Substitutions in an antibody Fv against an archaeal protein

This site asks a binder to meet acidic, basic and aromatic side chains at close quarters, many of them on loops. Burying a charge costs water, so each contact must repay that cost through pairing or fit. The target is an archaeal pyridoxamine 5'-phosphate oxidase N-terminal domain-containing protein. All structures and binding outcomes here are computed, not measured.

Target sequence: MCRFATSSRTGEPHVVPVSYVWQEGLVYVVTDYKTRKLRNLRENPHAAILVDRPSTRPGILISGPVQLIEKGEEYRNIYNMFHKRLSWVRGDPWKEGEAPFVKMTPSFKASWGLGR

Starting Fv: VH: EVQLQESGPSLVKPSQTLSLTCSVTGDSITSGSLSWIRKFPGNKLEYMGYIGIGFFFDYHPSLKSRISITRDTSKNQHYLQLSSVTTEDTATYYCANHDLKYWGEGTLVTVSA VL: DIVLTQSPATLSVTPGDSVSLSCRASQSVYDYLHWYQQKSHESPRLLIKYASTLESGIPSRFSGSGSGTDFTLSINSVETEDFGMYFCQQSYDDIDTFGGGTKLEIK

The two are predicted to dock like this:
């Protein structure tokens, strides 16, 4: 679970919790077609994620350009990663074309924390 | 191809709860991404609400206090409940997928004493 | 709440005529505007998505144009199967809304 930030074409910010998968240097998020975050990404294809741990206060901020993956072999591969790693996906599966994936290519990274 | 079919009572009394089922066939996955739309007498269409993947749902503001959209993925079914109905809820009710490409046949529900 | 105003309310034509139907939004919906046909006793049928993209299986005589607040559905050489209701729908706002419809009828 991370905090996922997007903005509209006029810069209005939007931040919500999302499930994510980190694989081979890329960040994947699934969203729903009827969400503000998807509309923001169609208009402004840039996002940021914040991953933090309340008890120890370390944080990782990653941001970069976004590509929407809606169908095809790449979609099915991403779906399989989510299905394997997330129990809520296994409990409520969906078909290709019913929810888009967000693929974020990190272009900026920051981290902080006091070690362990 | 996805096929959608609404079912439920055609007559409901005022103050009761309208309950409809949308059955999805021709596709073995019911994703939970489904919309309900109604068409009033006089050809006015109203988007009632949407249930998406995970925990996402969104309801028309005027219906928020009375509407519930749920699903049972094991049965490939989605459910609409609209409580405290009045004669103004008389309409043809449709289910449709998220981009409103696939629609059910619609079911007319009359609210009358 | 974004209001969609369709005009004219009724359009009477002879098969073979070319027509244009208007949809105006009360505020910009960018290109999140879609067109549907509904014939008597049938469910709505998606014709055009995102203002101008023809849905698969829809005849090429249908086309859409516009952006922002002003949108047009065009039918080049109306066929007898085209008579019925036409609705626009916006998906930009959190809650979709529909226009009041244009009835395309035989003259």
């Amino acid at each position: 679970m991370c905090r996922f930030a997007t903005s509209s074409r006029t810069g209005e910010p939007h931040v919500v919790p999302v499930s994510y998968v980190w694989q081979e240097g890329l960040v994947y998020v699934v969203t729903d077609y009827k969400t503000r975050k998807l509309r923001n990404l169609r208009e402004n294809p840039h996002a940021a994620i914040l991953v933090d741990r309340p008890s120890t206060r370390p944080g990782i901020l990653i941001s970069g350009p976004v590509q929407l993956i809606e169908k095809g072999e790449e979609y099915r591969n991403i779906y399989n990663m989510f299905h394997k790693r997330l129990s809520w996906v296994r409990g409520d599966p969906w078909k290709e074309g019913e929810a888009p994936f967000v693929k974020m290519t990190p272009s900026f990274k920051a981290s902080w924390g006091l070690g362990r | 191809e996805v096929q959608l079919q609404e079912s439920g009572p055609s007559l409901v009394k005022p103050s009761q709860t309208l309950s409809l089922t949308c059955s999805v066939t021709g596709d073995s996955i019911t994703s939970g991404s489904l919309s309900w739309i109604r068409k009033f007498p006089g050809n006015k269409l109203e988007y009632m609400g949407y249930i998406g993947i995970g925990f996402f749902f969104d309801y028309h503001p005027s219906l928020k206090s009375r509407i519930s959209i749920t699903r049972d993925t094991s049965k490939n079914q989605h459910y609409l409940q609209l409580s405290s109905v009045t004669t103004e809820d008389t309409a043809t009710y449709y289910c449709a997928n998220h981009d409103l490409k696939y629609w059910g046949e619609g079911t007319l529900v009359t609210v009358s004493a | 709440d974004i209001v969609l105003t369709q005009s004219p309310a009724t359009l009477s034509v002879t098969p073979g005529d070319s027509v244009s139907l208007s949809c105006r939004a009360s505020q910009s919906v960018y290109d999140y505007l879609h067109w549907y046909q509904q014939k008597s006793h049938e469910s709505p049928r998606l014709l055009i998505k995102y203002a101008s993209t023809l849905e698969s299986g829809i005849p090429s005589r249908f086309s859409g144009s516009g952006s922002g607040t002003d949108f047009t559905l065009s039918i080049n050489s109306v066929e007898t199967e085209d008579f019925g209701m036409y609705f626009c729908q916006q998906s930009y706002d959190d809650i979709d809304t529909f226009g009041g419809g244009t009835k395309l009828e035989i003259k």

Numbering is sequential along each chain. In the starting model, heavy-chain Y50, I53 and F56 gather around target D32, heavy-chain H98 lies against target Y33, and light-chain D94 and D96 pair with target R36 and K34. Each candidate is built on, and compared with, the best design so far, called the incumbent.

1. In the heavy-chain S33F and H98N variant, the predicted interaction is greatly weakened, and the incumbent stays. Previously, S33 grazes target D32 and E98, while H98 touches target Y33 and hydrogen-bonds to the G97 backbone. The candidate has no reliable placement. Phenylalanine may crowd the acidic residues, or asparagine may offer too little surface.

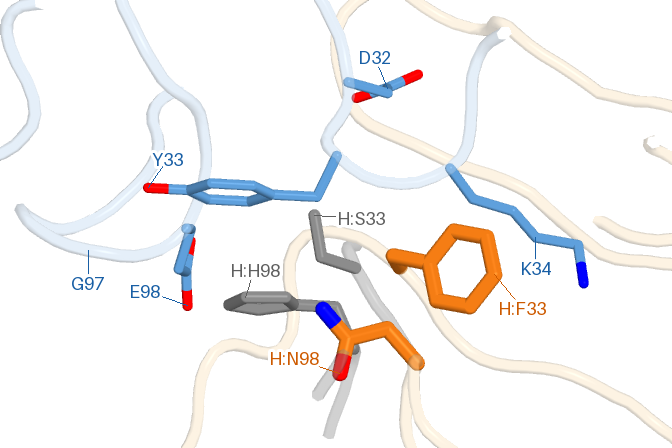
Heavy-chain H98N and S33F near target D32, Y33 and E98, with old side chains gray, new ones orange and target residues blue. The close-ups each come from a single predicted structure, whose polar contacts are dashed; the text goes by what most predictions agree on, which may be fewer bonds.

2. Heavy-chain H98I with light-chain Y92Q is predicted to be strongly affinity-reducing and is dropped. Isoleucine lacks histidine's hydrogen-bonding side chain. Light-chain Y92 bonds to target R39 through its backbone, which glutamine could in principle also do. With no dependable model of the complex, the cause stays open.

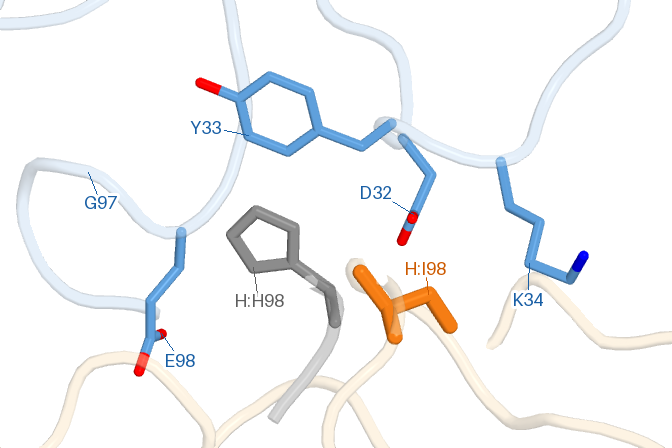
Heavy-chain H98I near target Y33, K34 and G97.

3. With heavy-chain G52H and H98W and light-chain Y30W, predicted engagement is comparable to the incumbent's, which remains in place. H52 presses against target D32, W98 keeps the target Y33 contact without the G97 bond, and W30 reaches target T10 as well as R9. Heavy-chain S33 and T73 gain hydrogen bonds, but heavy-chain F56 leaves target D32 and T35. Gains and losses appear to cancel.

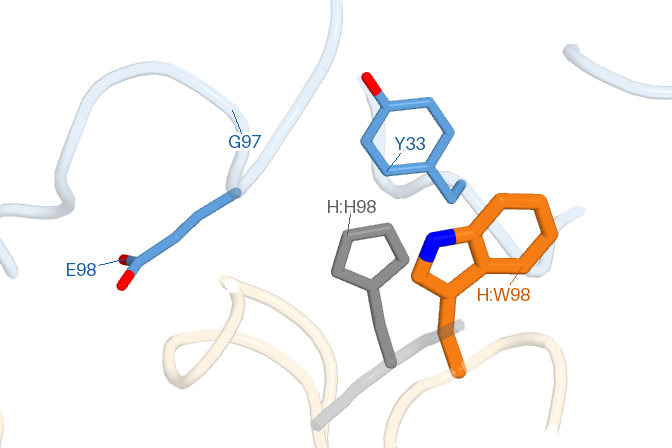
Heavy-chain H98W near target Y33, G97 and E98.

4. For heavy-chain G32V and H98R, predicted affinity is greatly improved, and this candidate becomes the incumbent. Glycine makes no lasting contact, whereas V32 in CDR-H1 nestles against target W94 and E98 and bonds to E98 through its own backbone. R98 in CDR-H3 gives up the G97 bond but lies along both target Y33 and K34. Valine plausibly supplies missing nonpolar surface and arginine extra reach, though their shares cannot be separated.

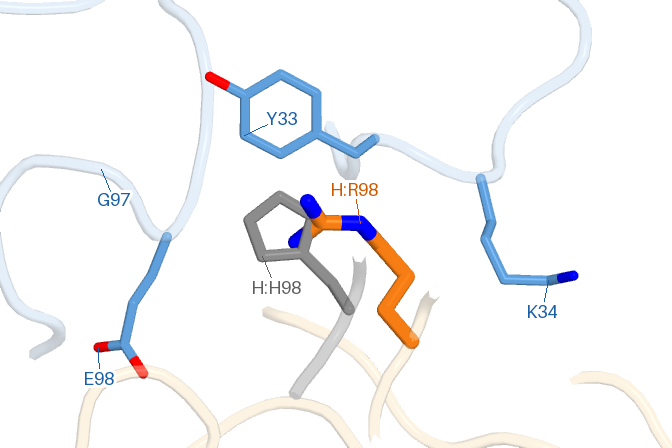
Heavy-chain H98R near target Y33, K34, G97 and E98.

5. In the variant with heavy-chain D58N and light-chain Y30S and D94E, the predicted interaction is strengthened, and all three substitutions are carried forward. Heavy-chain position 58 has no persistent contact before or after, and S30 gives up the tyrosine's contact with target R9. E94 keeps the salt bridge to target R36. Its longer side chain might ease that pairing, but the contacts do not explain the gain.

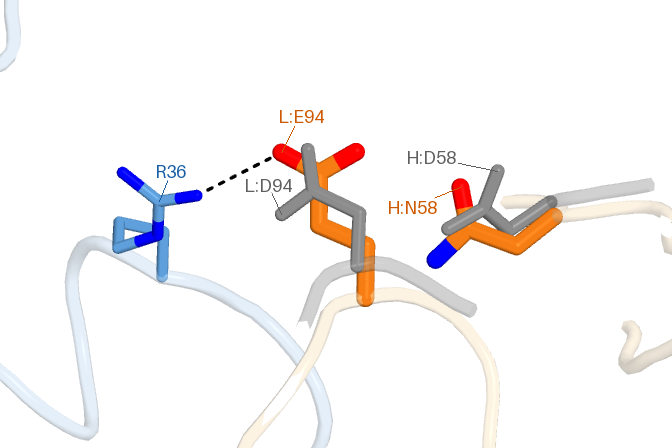
Light-chain D94E and heavy-chain D58N, shown with target R36.

6. Heavy-chain G52P with light-chain Y32R is predicted to be strongly affinity-reducing and is set aside. P52 moves against target D32, while heavy-chain I53 and F56 lose their packing there. Light-chain Y32 rests on target R39 in the incumbent, but arginine finds no partner on this basic helix. New heavy-chain contacts with target V16, S19 and W88 suggest that the Fv has shifted.

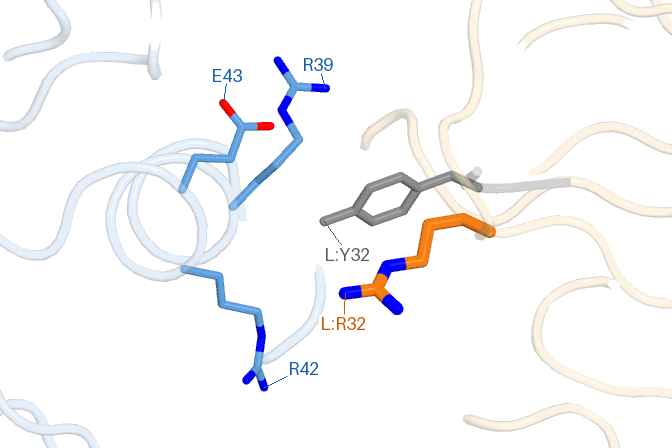
Light-chain Y32R near target R39, R42 and E43.

7. With heavy-chain V32G and G52S and light-chain E94D, predicted engagement falls far below the incumbent's, and the candidate is discarded. It cannot be placed with confidence. Glycine removes the side chain that meets target W94, serine adds a group beside target D32, and aspartate shortens the partner of target R36. Any of these could contribute.

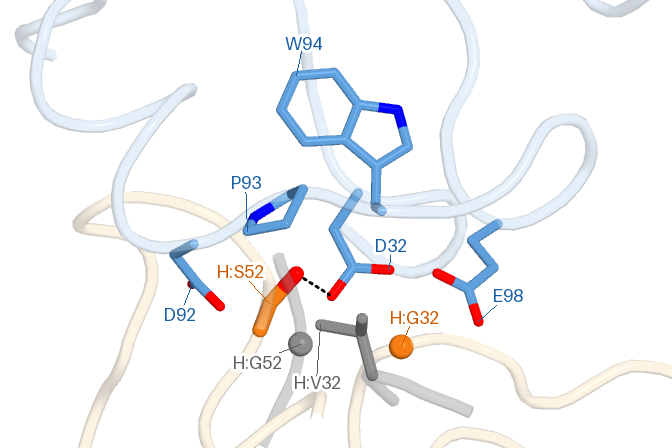
Heavy-chain V32G and G52S near target D32, W94 and E98.

8. For heavy-chain V32G and S33F with light-chain E94D, predicted affinity is severely compromised, so the incumbent holds. Again no credible complex emerges. The two reversions shared with candidate 7 are suspects, although the starting design docks with both original residues. S33F also accompanies the loss in candidate 1, hinting at limited room beside target D32 and E98.

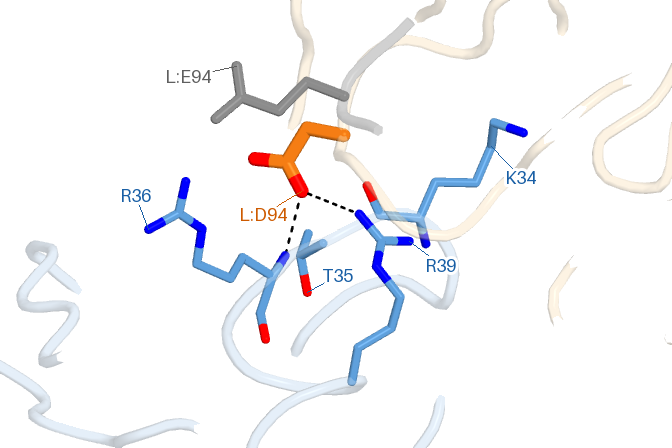
Light-chain E94D near target K34, R36 and R39.

9. In the heavy-chain S33T and G54D variant, the predicted interaction is essentially preserved, and neither substitution is kept. Serine only brushes target E98, whereas threonine bonds to it through backbone and side chain. Heavy-chain S31 also bonds to E98, D54 and F55 settle against target W88, and I53 loses target T31. Added hydrogen bonds may merely replace those made with water.

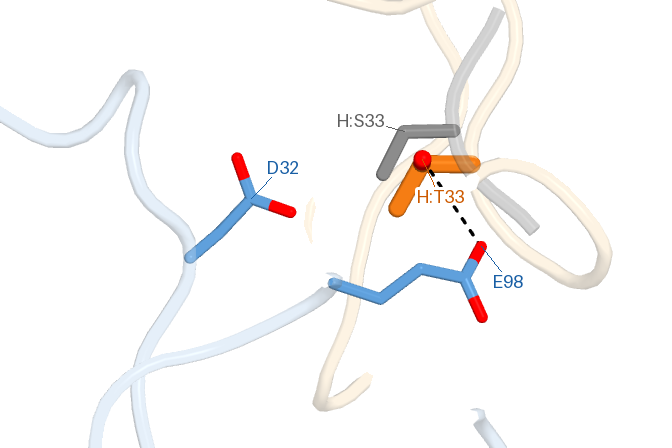
Heavy-chain S33T near target D32 and E98.

10. Heavy-chain F55I with light-chain Y92D and E94D is predicted to be affinity-reducing and is not adopted. I55 loses the phenyl ring's contact with target D92. Light-chain D92 retains the backbone bond to target R39 but not the packing, and D94 pairs with R39 instead of R36. Extra acid near these arginines apparently does not make up for the lost aromatic surface.

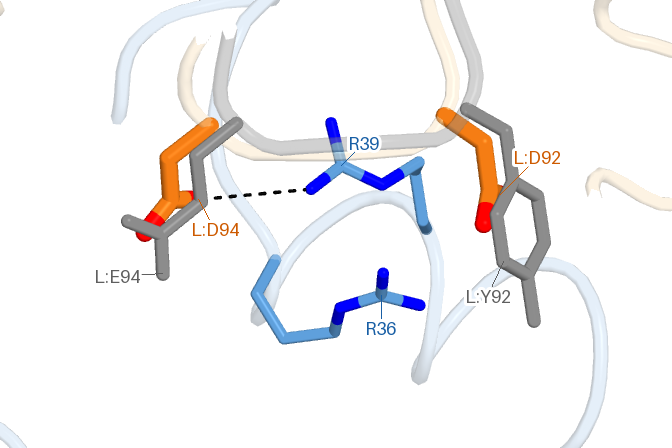
Light-chain Y92D and E94D near target R36 and R39.

11. With heavy-chain S31R and G52K, predicted engagement is sharply reduced, and the incumbent stands. The original residues make only glancing contact with target E98 and D32, respectively. Positive charges look complementary, yet no trustworthy arrangement results. Long side chains may be unable to pair here without disturbing their neighbors.

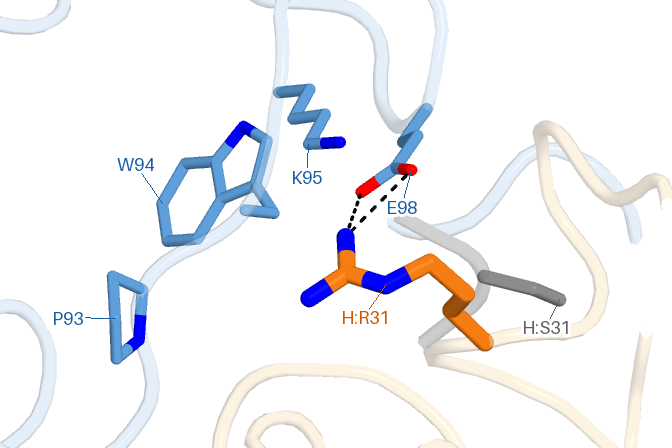
Heavy-chain S31R near target W94, K95 and E98.

12. For heavy-chain V32K and F56S, predicted affinity is compromised, and the candidate is passed over. K32 keeps valine's contacts and adds a salt bridge to target D92 and a hydrogen bond to the P93 backbone. However, S56 only skims target D32, where phenylalanine covers D32, K34 and T35. Losing that ring may outweigh the new polar contacts, or lysine may carry its own cost.

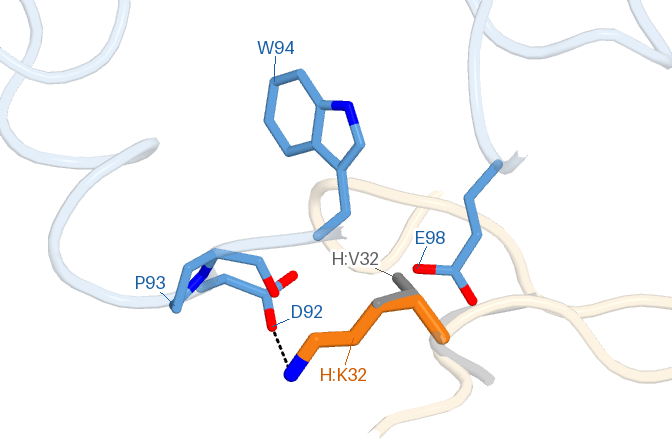
Heavy-chain V32K near target D92, P93, W94 and E98.

13. In the variant with heavy-chain Y50W and R98L and light-chain Y32R, the predicted interaction is weakened, leaving the incumbent unchanged. W50 reaches target T35 but loses the hydrogen bond to D32. L98 keeps target K34 and lets go of Y33. Light-chain R32 trades packing against target R39 for a probably repulsive approach to R42. New contacts from heavy-chain S31 and light-chain E94 do not appear to compensate.

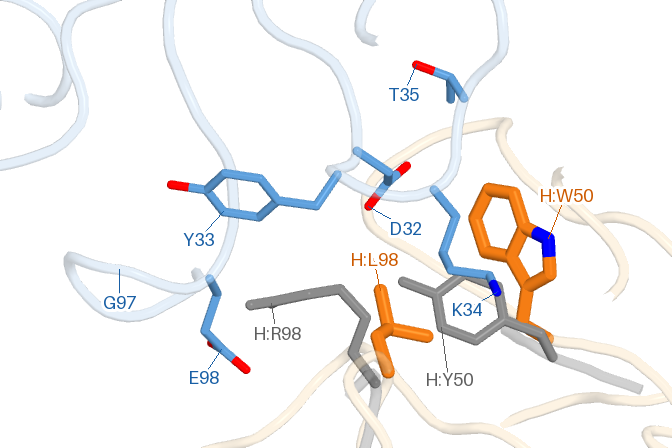
Heavy-chain Y50W and R98L near target D32, Y33, K34 and T35.

14. Heavy-chain S28Q and I53T with light-chain Y32N are predicted to be affinity-reducing and go no further. Q28 loses a marginal contact with target K95, and N32 no longer meets target R39. T53 adds a hydrogen bond to target D32 and keeps W94 and A99, but loses T31. The polar gain seems insufficient to offset the reduced packing.

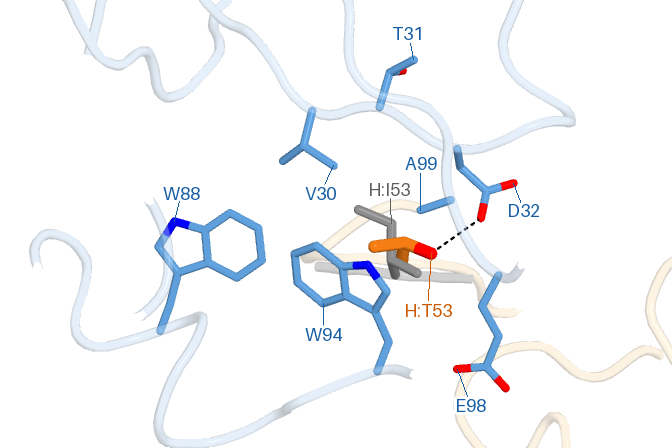
Heavy-chain I53T near target T31, D32, W94 and A99.

15. With heavy-chain D27W, V32K and F56R, predicted engagement is greatly reduced, and the incumbent is retained. W27 loses aspartate's faint contact with target K95. K32 again bridges to target D92, but now leaves E98. R56 scarcely reaches target D32, and heavy-chain Y50 loses its hold on that residue too. As in candidate 12, a new salt bridge does not rescue a design lacking F56.

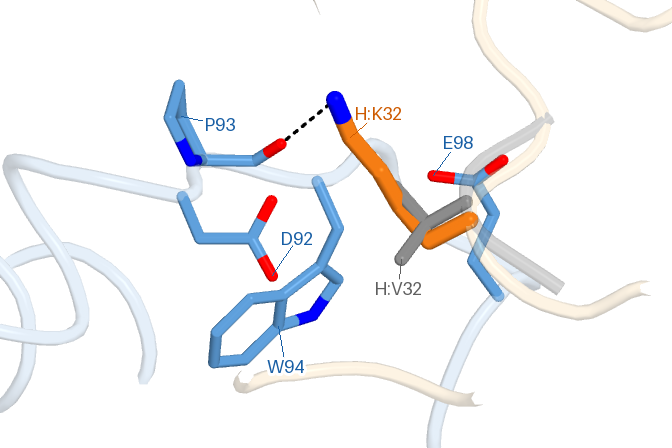
Heavy-chain V32K near target D92, P93, W94 and E98.

The best design overall is candidate 5, carrying heavy-chain G32V, D58N and H98R and light-chain Y30S and D94E. It is predicted to bind far better than the start, with moderate confidence in the modelled interface.

Final Fv: VH: EVQLQESGPSLVKPSQTLSLTCSVTGDSITSVSLSWIRKFPGNKLEYMGYIGIGFFFNYHPSLKSRISITRDTSKNQHYLQLSSVTTEDTATYYCANRDLKYWGEGTLVTVSA VL: DIVLTQSPATLSVTPGDSVSLSCRASQSVSDYLHWYQQKSHESPRLLIKYASTLESGIPSRFSGSGSGTDFTLSINSVETEDFGMYFCQQSYDEIDTFGGGTKLEIK

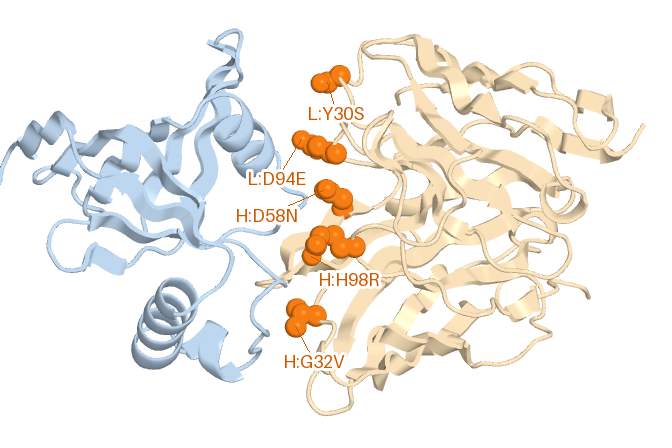
The final complex, with the target pale blue, the binder pale orange and side chains that differ from the start as orange spheres.

The predictions favor close packing over the target's loops, bordered by paired charges, although no substitution is tested alone. On the heavy chain, they favor compact, nonpolar V32 against target W94 and E98, and long R98 along target Y33 and K34. CDR-H2 supplies the hydroxyl of Y50 for target D32, hydrophobic I53 for W94 and A99, and the aromatic rings of F55 for D92 and F56 for the D32 to T35 loop. Heavy-chain R71 pairs with target D92. On the light chain, the favored pattern is aromatic Y32 and Y92 against target R39, with acidic E94 and D96 facing R36 and K34.

The predictions discourage a bulky ring at heavy-chain 33, a return to glycine at heavy-chain 32, and arginine at light-chain 32 beside the basic helix. Heavy-chain 52 is safest as glycine, although histidine is tolerated in one combination. Above all, they argue against giving up aromatic packing in exchange for an extra hydrogen bond or salt bridge.